The starting design is an antibody Fv that sits against a helical face and an adjoining loop of a nuclease from Saccharibacter floricola, possibly a single domain of that enzyme.

Target: MQNKPHPLTIIARKYNITMTPHELETILTEIGLSNSALARHVNRSEGNVRQWRKGVSKIPDDVAEWLREYHYFFQKNPPPQRKG

Starting design: VH: EVKLVESGGGLVAPGGSLKLSCAASGFKVGLYLMSWVRQTPEKRLEWVAYIQMLSDNAYYPDTVKGRFTISRDNAKNTLYLQMSSLKSEDTAIYYCIRTRRHSSYWGQGTTLTVSS VL: DVLMTQTPLSLPVSLGDQASISCRSSQTLLDSDGDNVLEWYLQKPGQSPKLLIYRASNRTSGVPDRFSGSGSGTDFTLKISRVEAEDLGVYYCFQNLPQQSTFGGGTKLEIK

Here is the predicted structure of the unmutated complex.
């Protein structure tokens, strides 16, 4: 199955709006990034990531921008996939 | 402040090898799509390599595939271009680039001359 | 490979003129999201290229609104409504389809 972004993710990327916990979950699931890996890459704690996913705290704009860029380039140049 | 400083260019005989470096500051090189683009003496711009964010997946045009290798060292925050089997047509200014959806940042370039 | 053909190769103008540069690709540049993966760069003398326009029509931060990009699919145009001295240099179009990227041959914008 092709890994296409959801329509809401496309709209959020085009209009640069605040990332929701739903968009975050969708991106993390599609690219396969764990809480600990995300935390390490953006220099935050895993606790921060859990709060973002629960909607307890706002996802920082710099993290959201970086995740949208990664998701965009991931879709342009996906890892090789086995057929089937 | 974002900075990209290329180095390692010089004069090389045909068939030779050379490794270019690009020292990055102001951002982590592993978190962005990084690329090399060259500008020939005729002012043509040619993409020669890029390496994906968070992985070692690298891509090349047919003109350099098998001869050039892009890589990075996240600990040193440095991007590399290993070039081998150099030809006169590889003579160019080589630019290191950080690519984003809405922007790109180019270094000042380092010059490779391949000549007898 | 995707061929990118720019015209003209040289575009002499007077300051204050409108300038128009064409870029044509051998394949459609529409991606699966409906966006044209076409960019315009300006290289001023002695400098590295700088991005002006992304996705065919969107200006990068800091780029004056006298620059506009248009077109879709295979035919693209960059227009400069009132050329200023700082706009002189070589303009390149660039396509960034998956796993490949190519530049056009360049258009030198210069004073008559």
């Amino acid at each position: 199955m092709q890994n296409k972004p959801h329509p809401l993710t496309i709209i959020a990327r085009k209009y640069n709006i605040t990332m929701t916990p739903h968009e975050l979950e969708t991106i993390l699931t599609e690219i396969g990034l764990s809480n600990s890996a995300l935390a390490r890459h953006v220099n935050r704690s895993e606790g921060n990531v859990r709060q973002w996913r629960k909607g307890v705290s706002k996802i920082p704009d710099d993290v959201a921008e970086w995740l949208r860029e990664y998701h965009y380039f991931f879709q342009k140049n996906p890892p090789p996939q086995r057929k089937g | 402040e974002v900075k990209l400083v290329e180095s390692g260019g010089g004069l090389v005989a045909p068939g030779g090898s050379l490794k270019l470096s690009c020292a990055a500051s102001g951002f982590k090189v592993g978190l962005y799509l990084m690329s090399w683009v060259r500008q020939t003496p005729e002012k043509r711009l040619e993409w020669v390599a890029y390496i994906q964010m968070l992985s070692d997946n690298a891509y090349y045009p047919d003109t350099v595939k098998g001869r050039f290798t892009i890589s990075r060292d996240n600990a040193k925050n440095t991007l590399y271009l290993q070039m081998s089997s150099l030809k006169s047509e590889d003579t160019a200014i080589y630019y290191c680039i950080r690519t984003r959806r809405h922007s790109s940042y180019w270094g000042q370039g380092t010059t490779l001359t391949v000549s007898s | 490979d995707v061929l990118m053909t720019q015209t003209p190769l040289s575009l002499p103008v007077s300051l204050g003129d409108q300038a128009s540069i064409s870029c044509r690709s051998s394949q459609t540049l529409l991606d699966s999201d409906g966006d044209n993966v076409l960019e315009w760069y300006l290289q001023k003398p002695g400098q590295s290229p700088k991005l002006l326009i992304y996705r065919a029509s969107n200006r990068t931060s800091g780029v004056p609104d006298r620059f506009s990009g248009s077109g879709s699919g295979t035919d693209f145009t960059l227009k400069i409504s009132r050329v200023e001295a700082e706009d002189l240099g070589v303009y390149y179009c660039f396509q960034n389809l998956p796993q490949q990227s190519t530049f056009g041959g360049g258009t030198k914008l210069e004073i008559k």

Every complex here is modelled, and every outcome is a prediction rather than a measurement. Numbering runs sequentially along each chain. Binder residues carry VH or VL, and unmarked residues belong to the target.

VH Leu31, VH Leu33, VH Met53 and VH Leu54 cover an aromatic patch formed by His41, Trp66, Tyr70 and Phe73. In CDR-H3, VH Arg100 pairs with Glu65 and Glu69, while VH Arg101 lies along Arg68, Glu69 and Tyr72. VH Tyr50, VH Gln52 and VH Tyr59 gather around Asn77, and VL reaches Arg13, Lys76 and Asn77. Each round tests swaps on the working design, the best so far.

What does VH L54Y do in CDR-H2?

Prediction: It ranks worse than the start. VH Leu54 nestles among His41, Trp66 and Tyr70, whereas the tyrosine variant cannot be placed reliably. The ring may be too bulky for this spot, and leucine stays.

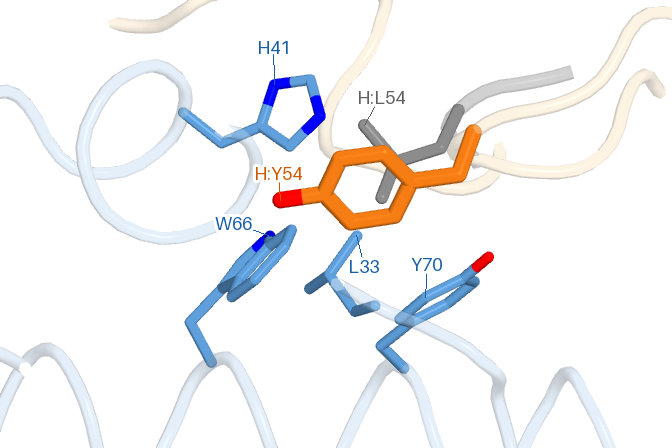
VH L54Y, overlaid on the earlier pose, with the old side chain gray, the new one orange, and target Leu33, His41, Trp66 and Tyr70 blue. In every panel, a dashed line is a polar contact in that particular model; the discussion ignores those that don't recur across predictions.

How does VH N57S, in the same loop, fare?

Prediction: The ranking is essentially unchanged, so asparagine remains. VH Asn57 only grazes Pro79, suggesting little to lose, although the serine variant's placement is uncertain.

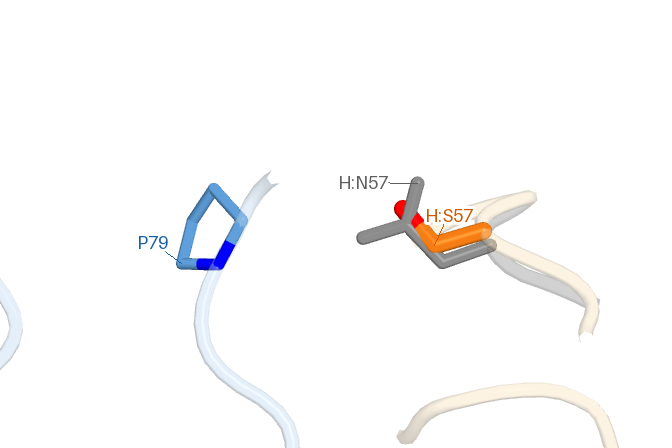
VH N57S beside target Pro79.

What about VH L31N together with VH Y59M?

Prediction: The pair comes out level and is not kept. In CDR-H1, VH Asn31 trades leucine's nonpolar contact with His41 for hydrogen bonds and still holds Trp66. VH Met59 mostly loses tyrosine's contact with Asn77. Elsewhere, VH Lys28 bonds to Asn43 and VL Asp31 to Tyr72, so gains and losses may cancel.

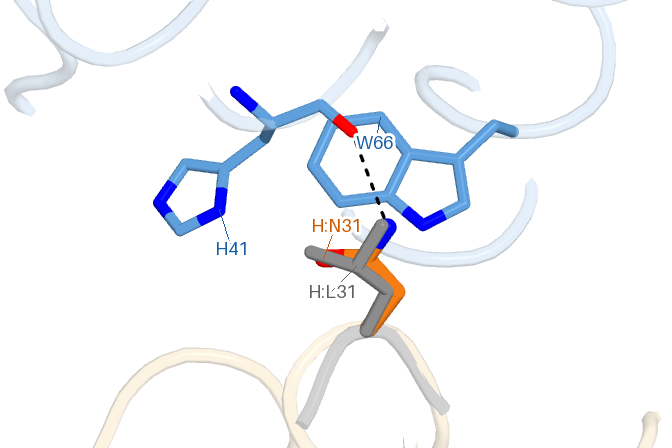
VH L31N with target His41 and Trp66.

How does VH L54F compare?

Prediction: It is predicted to bind worse, and leucine again stays. The fit against His41, Trp66 and Tyr70 gives way to an uncertain pose. Phenylalanine lacks tyrosine's hydroxyl, so their shared problem is probably the ring's size or shape.

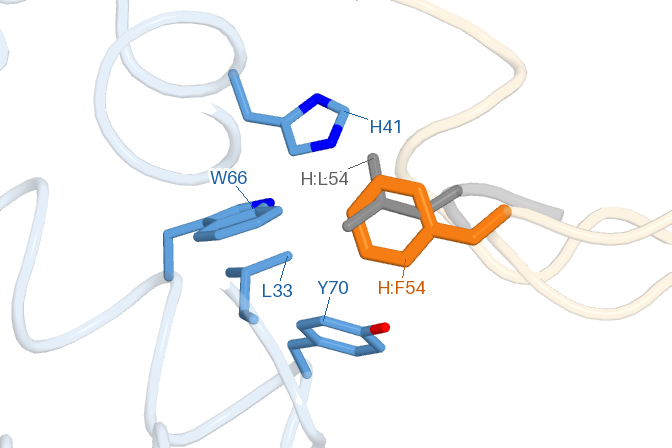
VH L54F among target Leu33, His41, Trp66 and Tyr70.

What happens with VH R100G and VL D33N?

Prediction: The modelled interface improves, and both swaps enter the working design. VH Gly100 gives up the salt bridges to Glu65 and Glu69, while VL Asn33, in CDR-L1, loses the bridge to Arg13 and just brushes Gln75. These losses do not explain the gain. However, VH Arg101 now pairs with the glutamates, so one arginine there may suffice. Neither swap can be credited alone.

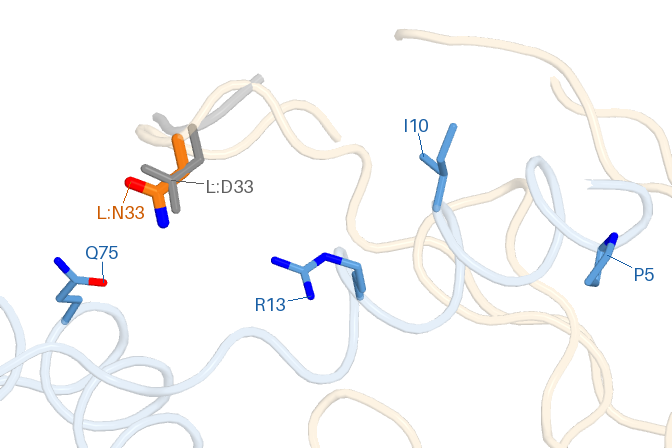
VL D33N near target Pro5, Ile10, Arg13 and Gln75.

What follows from VH L31P plus VH L54P?

Prediction: Predicted affinity is far lower, and both leucines stay. They normally lie against His41 and Trp66, but this variant has no dependable pose. Proline restricts the backbone and lacks an amide hydrogen, so it may distort these loops or disrupt the backbone hydrogen bond between VH Leu31 and Trp66.

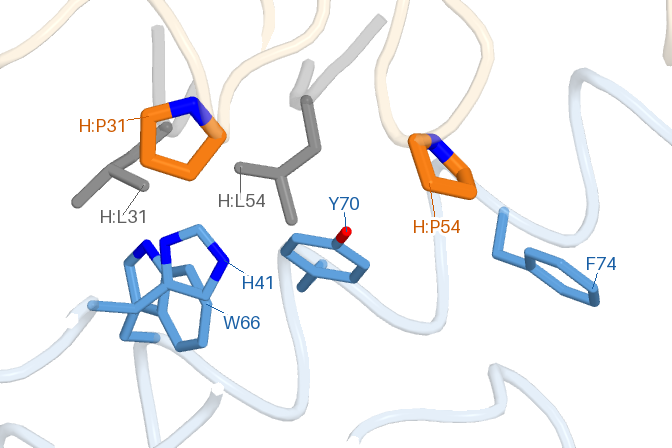
VH L31P and VH L54P with target His41, Trp66, Tyr70 and Phe74.

Does VH R101I, in CDR-H3, make a difference?

Prediction: It ranks about the same, and arginine is retained. Isoleucine loses the salt bridges to Glu65 and Glu69 but keeps the backbone hydrogen bond to Glu69 and contact with Glu69 and Tyr72. A new hydrogen bond from VH His102 to Glu65 may help compensate.

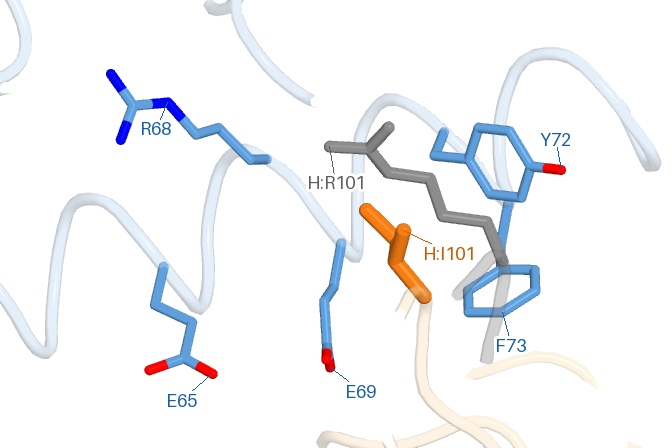
VH R101I against target Glu65, Arg68, Glu69 and Tyr72.

Where does VH N57R land?

Prediction: It comes out ahead and is carried forward. Asparagine has no lasting contact here, whereas VH Arg57 hydrogen-bonds to the Asn77 backbone and rests on Pro80. Its length probably gives it a reach that asparagine and serine lack. Meanwhile, Lys76 loses its salt bridge with VL Asp31 and gains a bond to the VL Asn96 backbone.

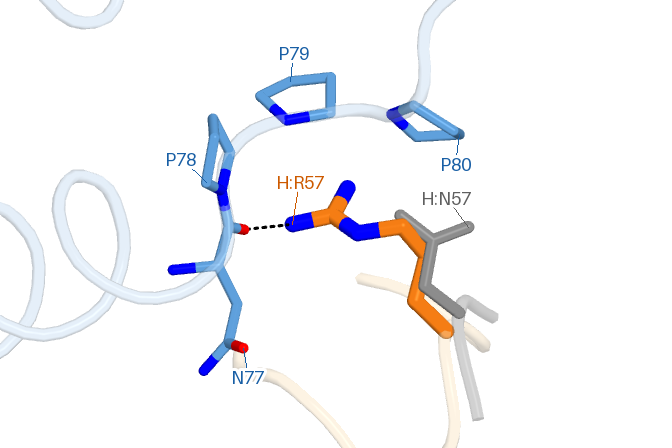
VH N57R along target Asn77, Pro78, Pro79 and Pro80.

How do VH Q52H and VH Y59S fare in CDR-H2?

Prediction: The modelled interface deteriorates, so both are dropped. VH His52 bonds to Asn77 but lacks glutamine's hold on Phe73 and the target backbone. VH Ser59 scarcely reaches Asn77, and VH Tyr50 loses its hydrogen bond there. Either swap could be responsible.

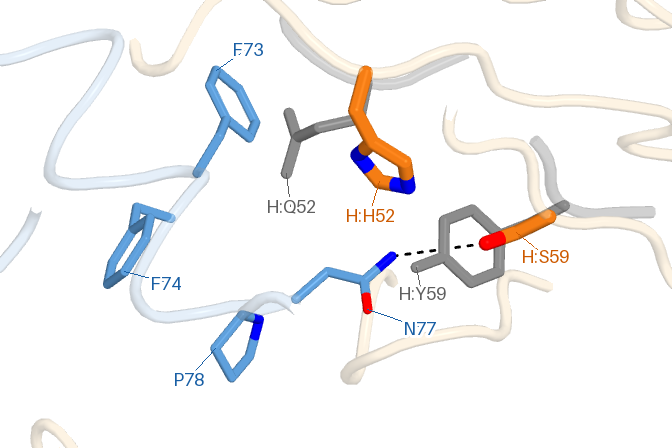
VH Q52H and VH Y59S with target Phe73, Phe74, Asn77 and Pro78.

What do VL N96D and VL L97E do in CDR-L3?

Prediction: They fall far behind and are discarded. Acids near Lys76 might seem attractive, yet neither forms a salt bridge. VL Asp96 merely keeps the backbone bond, and VL Glu97 loses leucine's faint contact. VH Gln52 also loses its bond to Phe73, and VH Met53 leaves Trp66 and Glu69, suggesting a disturbance that spreads across the interface.

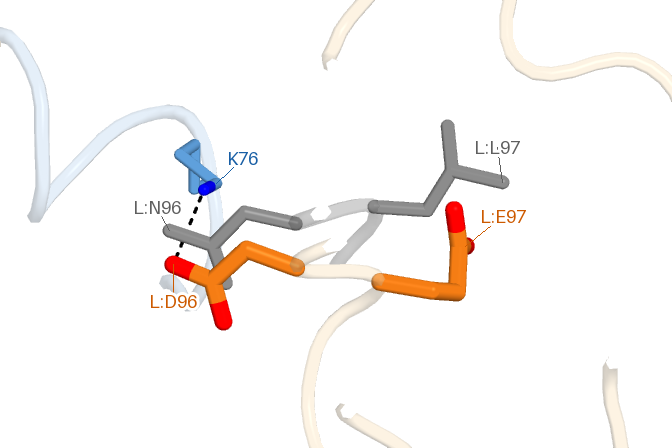
VL N96D and VL L97E around target Lys76.

And VH Y59Q combined with VH R101E?

Prediction: This round ranks far worse, leaving the working design unchanged. No trustworthy pose shows what replaces the old contacts. Glutamate would plausibly be repelled by Glu65 and Glu69, arginine's partners, but removing the tyrosine ring from Asn77 may also count.

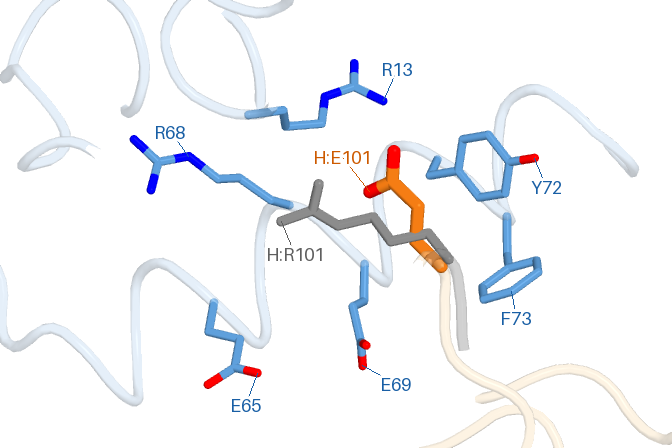
VH R101E near target Glu65, Arg68, Glu69 and Tyr72.

What does VH Y59A do by itself?

Prediction: It is predicted to bind far worse, so tyrosine stays. Alanine no longer reaches Asn77, the hydrogen bond from VH Tyr50 to Asn77 disappears, and VH Met53 leaves Trp66. A large side chain here seems to support its neighbours, which could also explain why methionine is tolerated in the earlier pair.

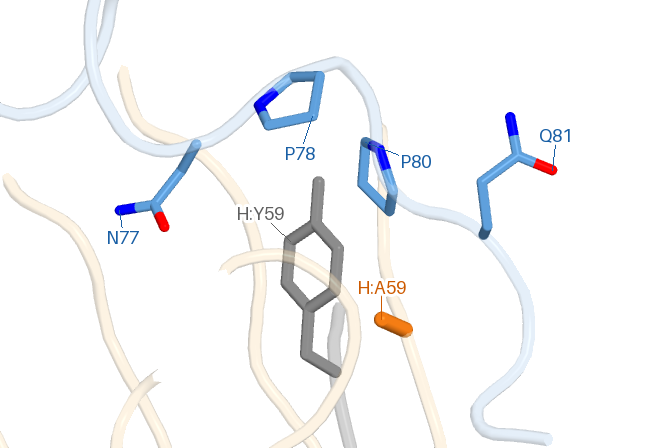
VH Y59A beside target Asn77, Pro78, Pro80 and Gln81.

How about VH L54A with VH R101V?

Prediction: Predicted affinity is much lower, and neither is kept. VH Ala54 touches Tyr70 but no longer His41 or Trp66. VH Val101 keeps the backbone bond to Glu69 and adds contact with Phe73, but forfeits the salt bridges. Isoleucine's neutral result at VH 101 hints that underfilling VH 54 is costly, though this round cannot separate the swaps.

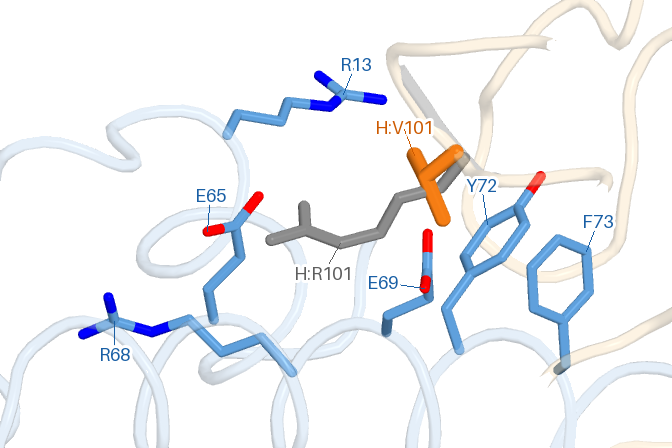
VH R101V with target Glu65, Glu69, Tyr72 and Phe73.

What comes of VH Q52M and VL Q99R?

Prediction: The pair ranks better and joins the working design. VH Met52 gives up glutamine's hydrogen bonds and lies against Phe73 and Asn77, while VL Arg99, in CDR-L3, preserves the backbone bond to Asn77. VH Met53 loses contact with Trp66 and Glu69. Flexible, nonpolar methionine may suit the Phe73 ring, but the gain belongs to the pair.

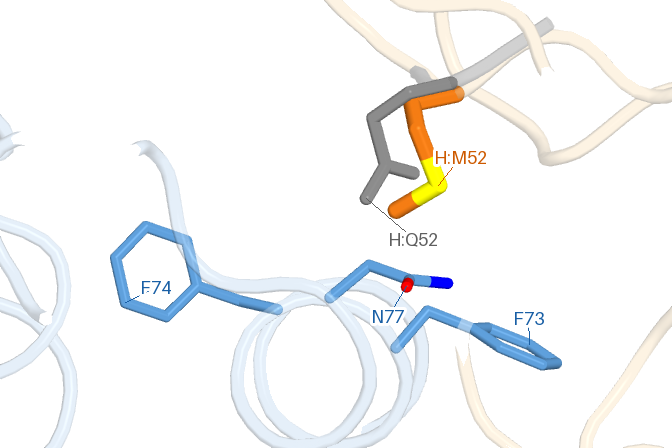
VH Q52M against target Phe73, Phe74 and Asn77.

What is the effect of VH L31F in CDR-H1?

Prediction: It comes out behind, and leucine remains. Phenylalanine also touches His41 and Trp66 and keeps the backbone hydrogen bond, so the contacts leave the decline unexplained.

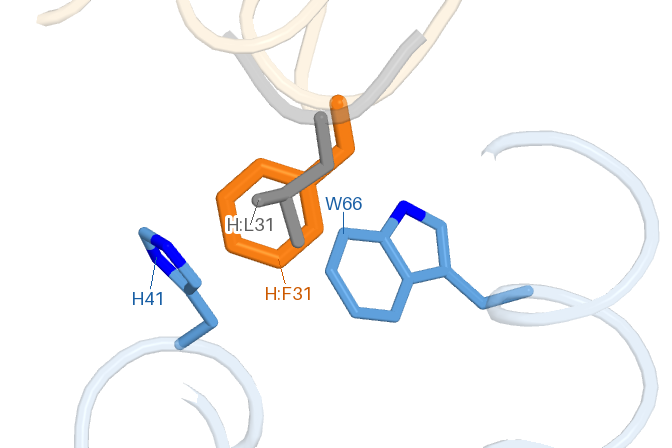
VH L31F beside target His41 and Trp66.

How does VH R101I behave in the present working design?

Prediction: It again ranks level and is not adopted. The salt bridges go, while the backbone bond and contact with Glu69 and Tyr72 persist. VL Asn33 gains a hydrogen bond to Thr9, and VL Pro98 leaves Lys76. Positive charge at VH 101 appears dispensable.

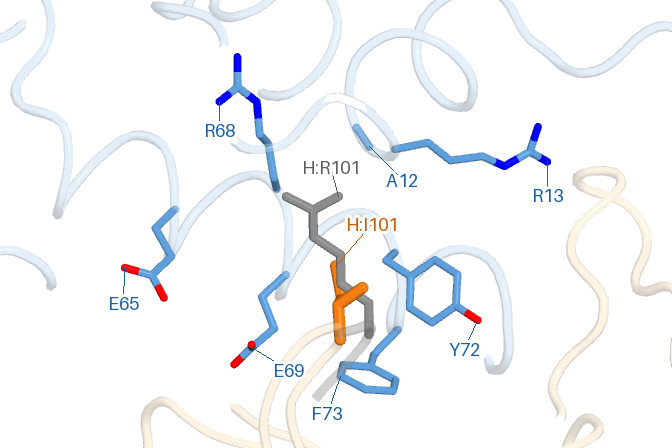
VH R101I near target Arg13, Glu65, Glu69 and Tyr72.

What if VH R57S accompanies VL N33D?

Prediction: The design is predicted to bind worse, and both are set aside. VH Ser57 loses arginine's bond to the Asn77 backbone and its contact with Pro79. VL Asp33 only skims Pro5, Arg13 and Gln75, without recovering its original salt bridge. The shorter reach at VH 57 is a plausible cause, though it is not isolated here.

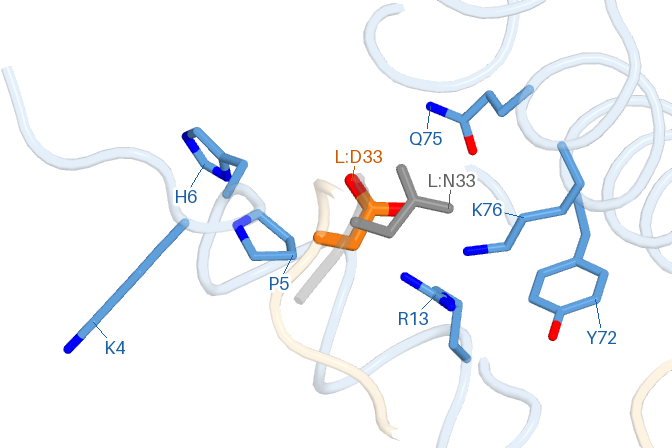
VL N33D near target Pro5, Arg13, Gln75 and Lys76.

What does VL V37L do in CDR-L1?

Prediction: Predicted affinity is higher, and the swap is kept. Valine hardly reaches Tyr72 and Lys76, whereas leucine, one carbon longer, settles against Lys76, probably using the lysine's hydrocarbon stem. VL Arg99 gains a hydrogen bond to Asn77, while VH Met52 loses contact with that residue.

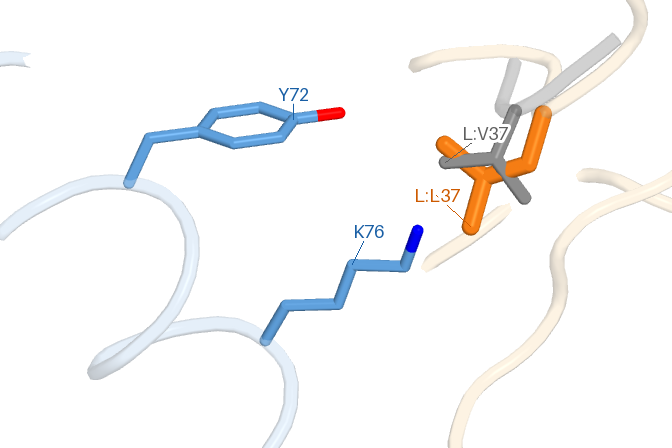
VL V37L with target Tyr72 and Lys76.

The best design overall carries VH Q52M, VH N57R, VH R100G, VL D33N, VL V37L and VL Q99R. It ranks far better than the start, and its interface is modelled with confidence.

Final design: VH: EVKLVESGGGLVAPGGSLKLSCAASGFKVGLYLMSWVRQTPEKRLEWVAYIMMLSDRAYYPDTVKGRFTISRDNAKNTLYLQMSSLKSEDTAIYYCIRTGRHSSYWGQGTTLTVSS VL: DVLMTQTPLSLPVSLGDQASISCRSSQTLLDSNGDNLLEWYLQKPGQSPKLLIYRASNRTSGVPDRFSGSGSGTDFTLKISRVEAEDLGVYYCFQNLPRQSTFGGGTKLEIK

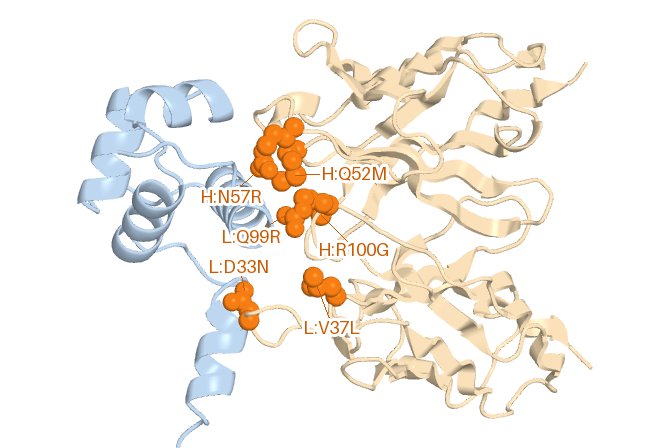
The whole final complex, with the target pale blue, the binder pale orange, and side chains that differ from the start as orange spheres.

What, then, does this target want from a binder?

The predictions favor medium-sized nonpolar side chains on the aromatic patch: leucines at VH 31 and VH 54 against His41 and Trp66, with VH Leu33, VH Met52 and VH Met53 around Phe73. Near Asn77, they favor a large tyrosine at VH 59 and a long arginine at VH 57 that reaches the target backbone, along with leucine at VL 37 against Lys76. VH 101 can be arginine or isoleucine, both of which cover Glu69 and Tyr72 and keep the backbone bond. VH Gly100 with VL Asn33, and VH Met52 with VL Arg99, are supported only as pairs.

The predictions disfavor aromatic rings at VH 31 or VH 54 and alanine at VH 59. On the less direct evidence of paired swaps, they also argue against prolines at VH 31 and VH 54, a small side chain at VH 54, and acids at VH 101, VL 96 and VL 97.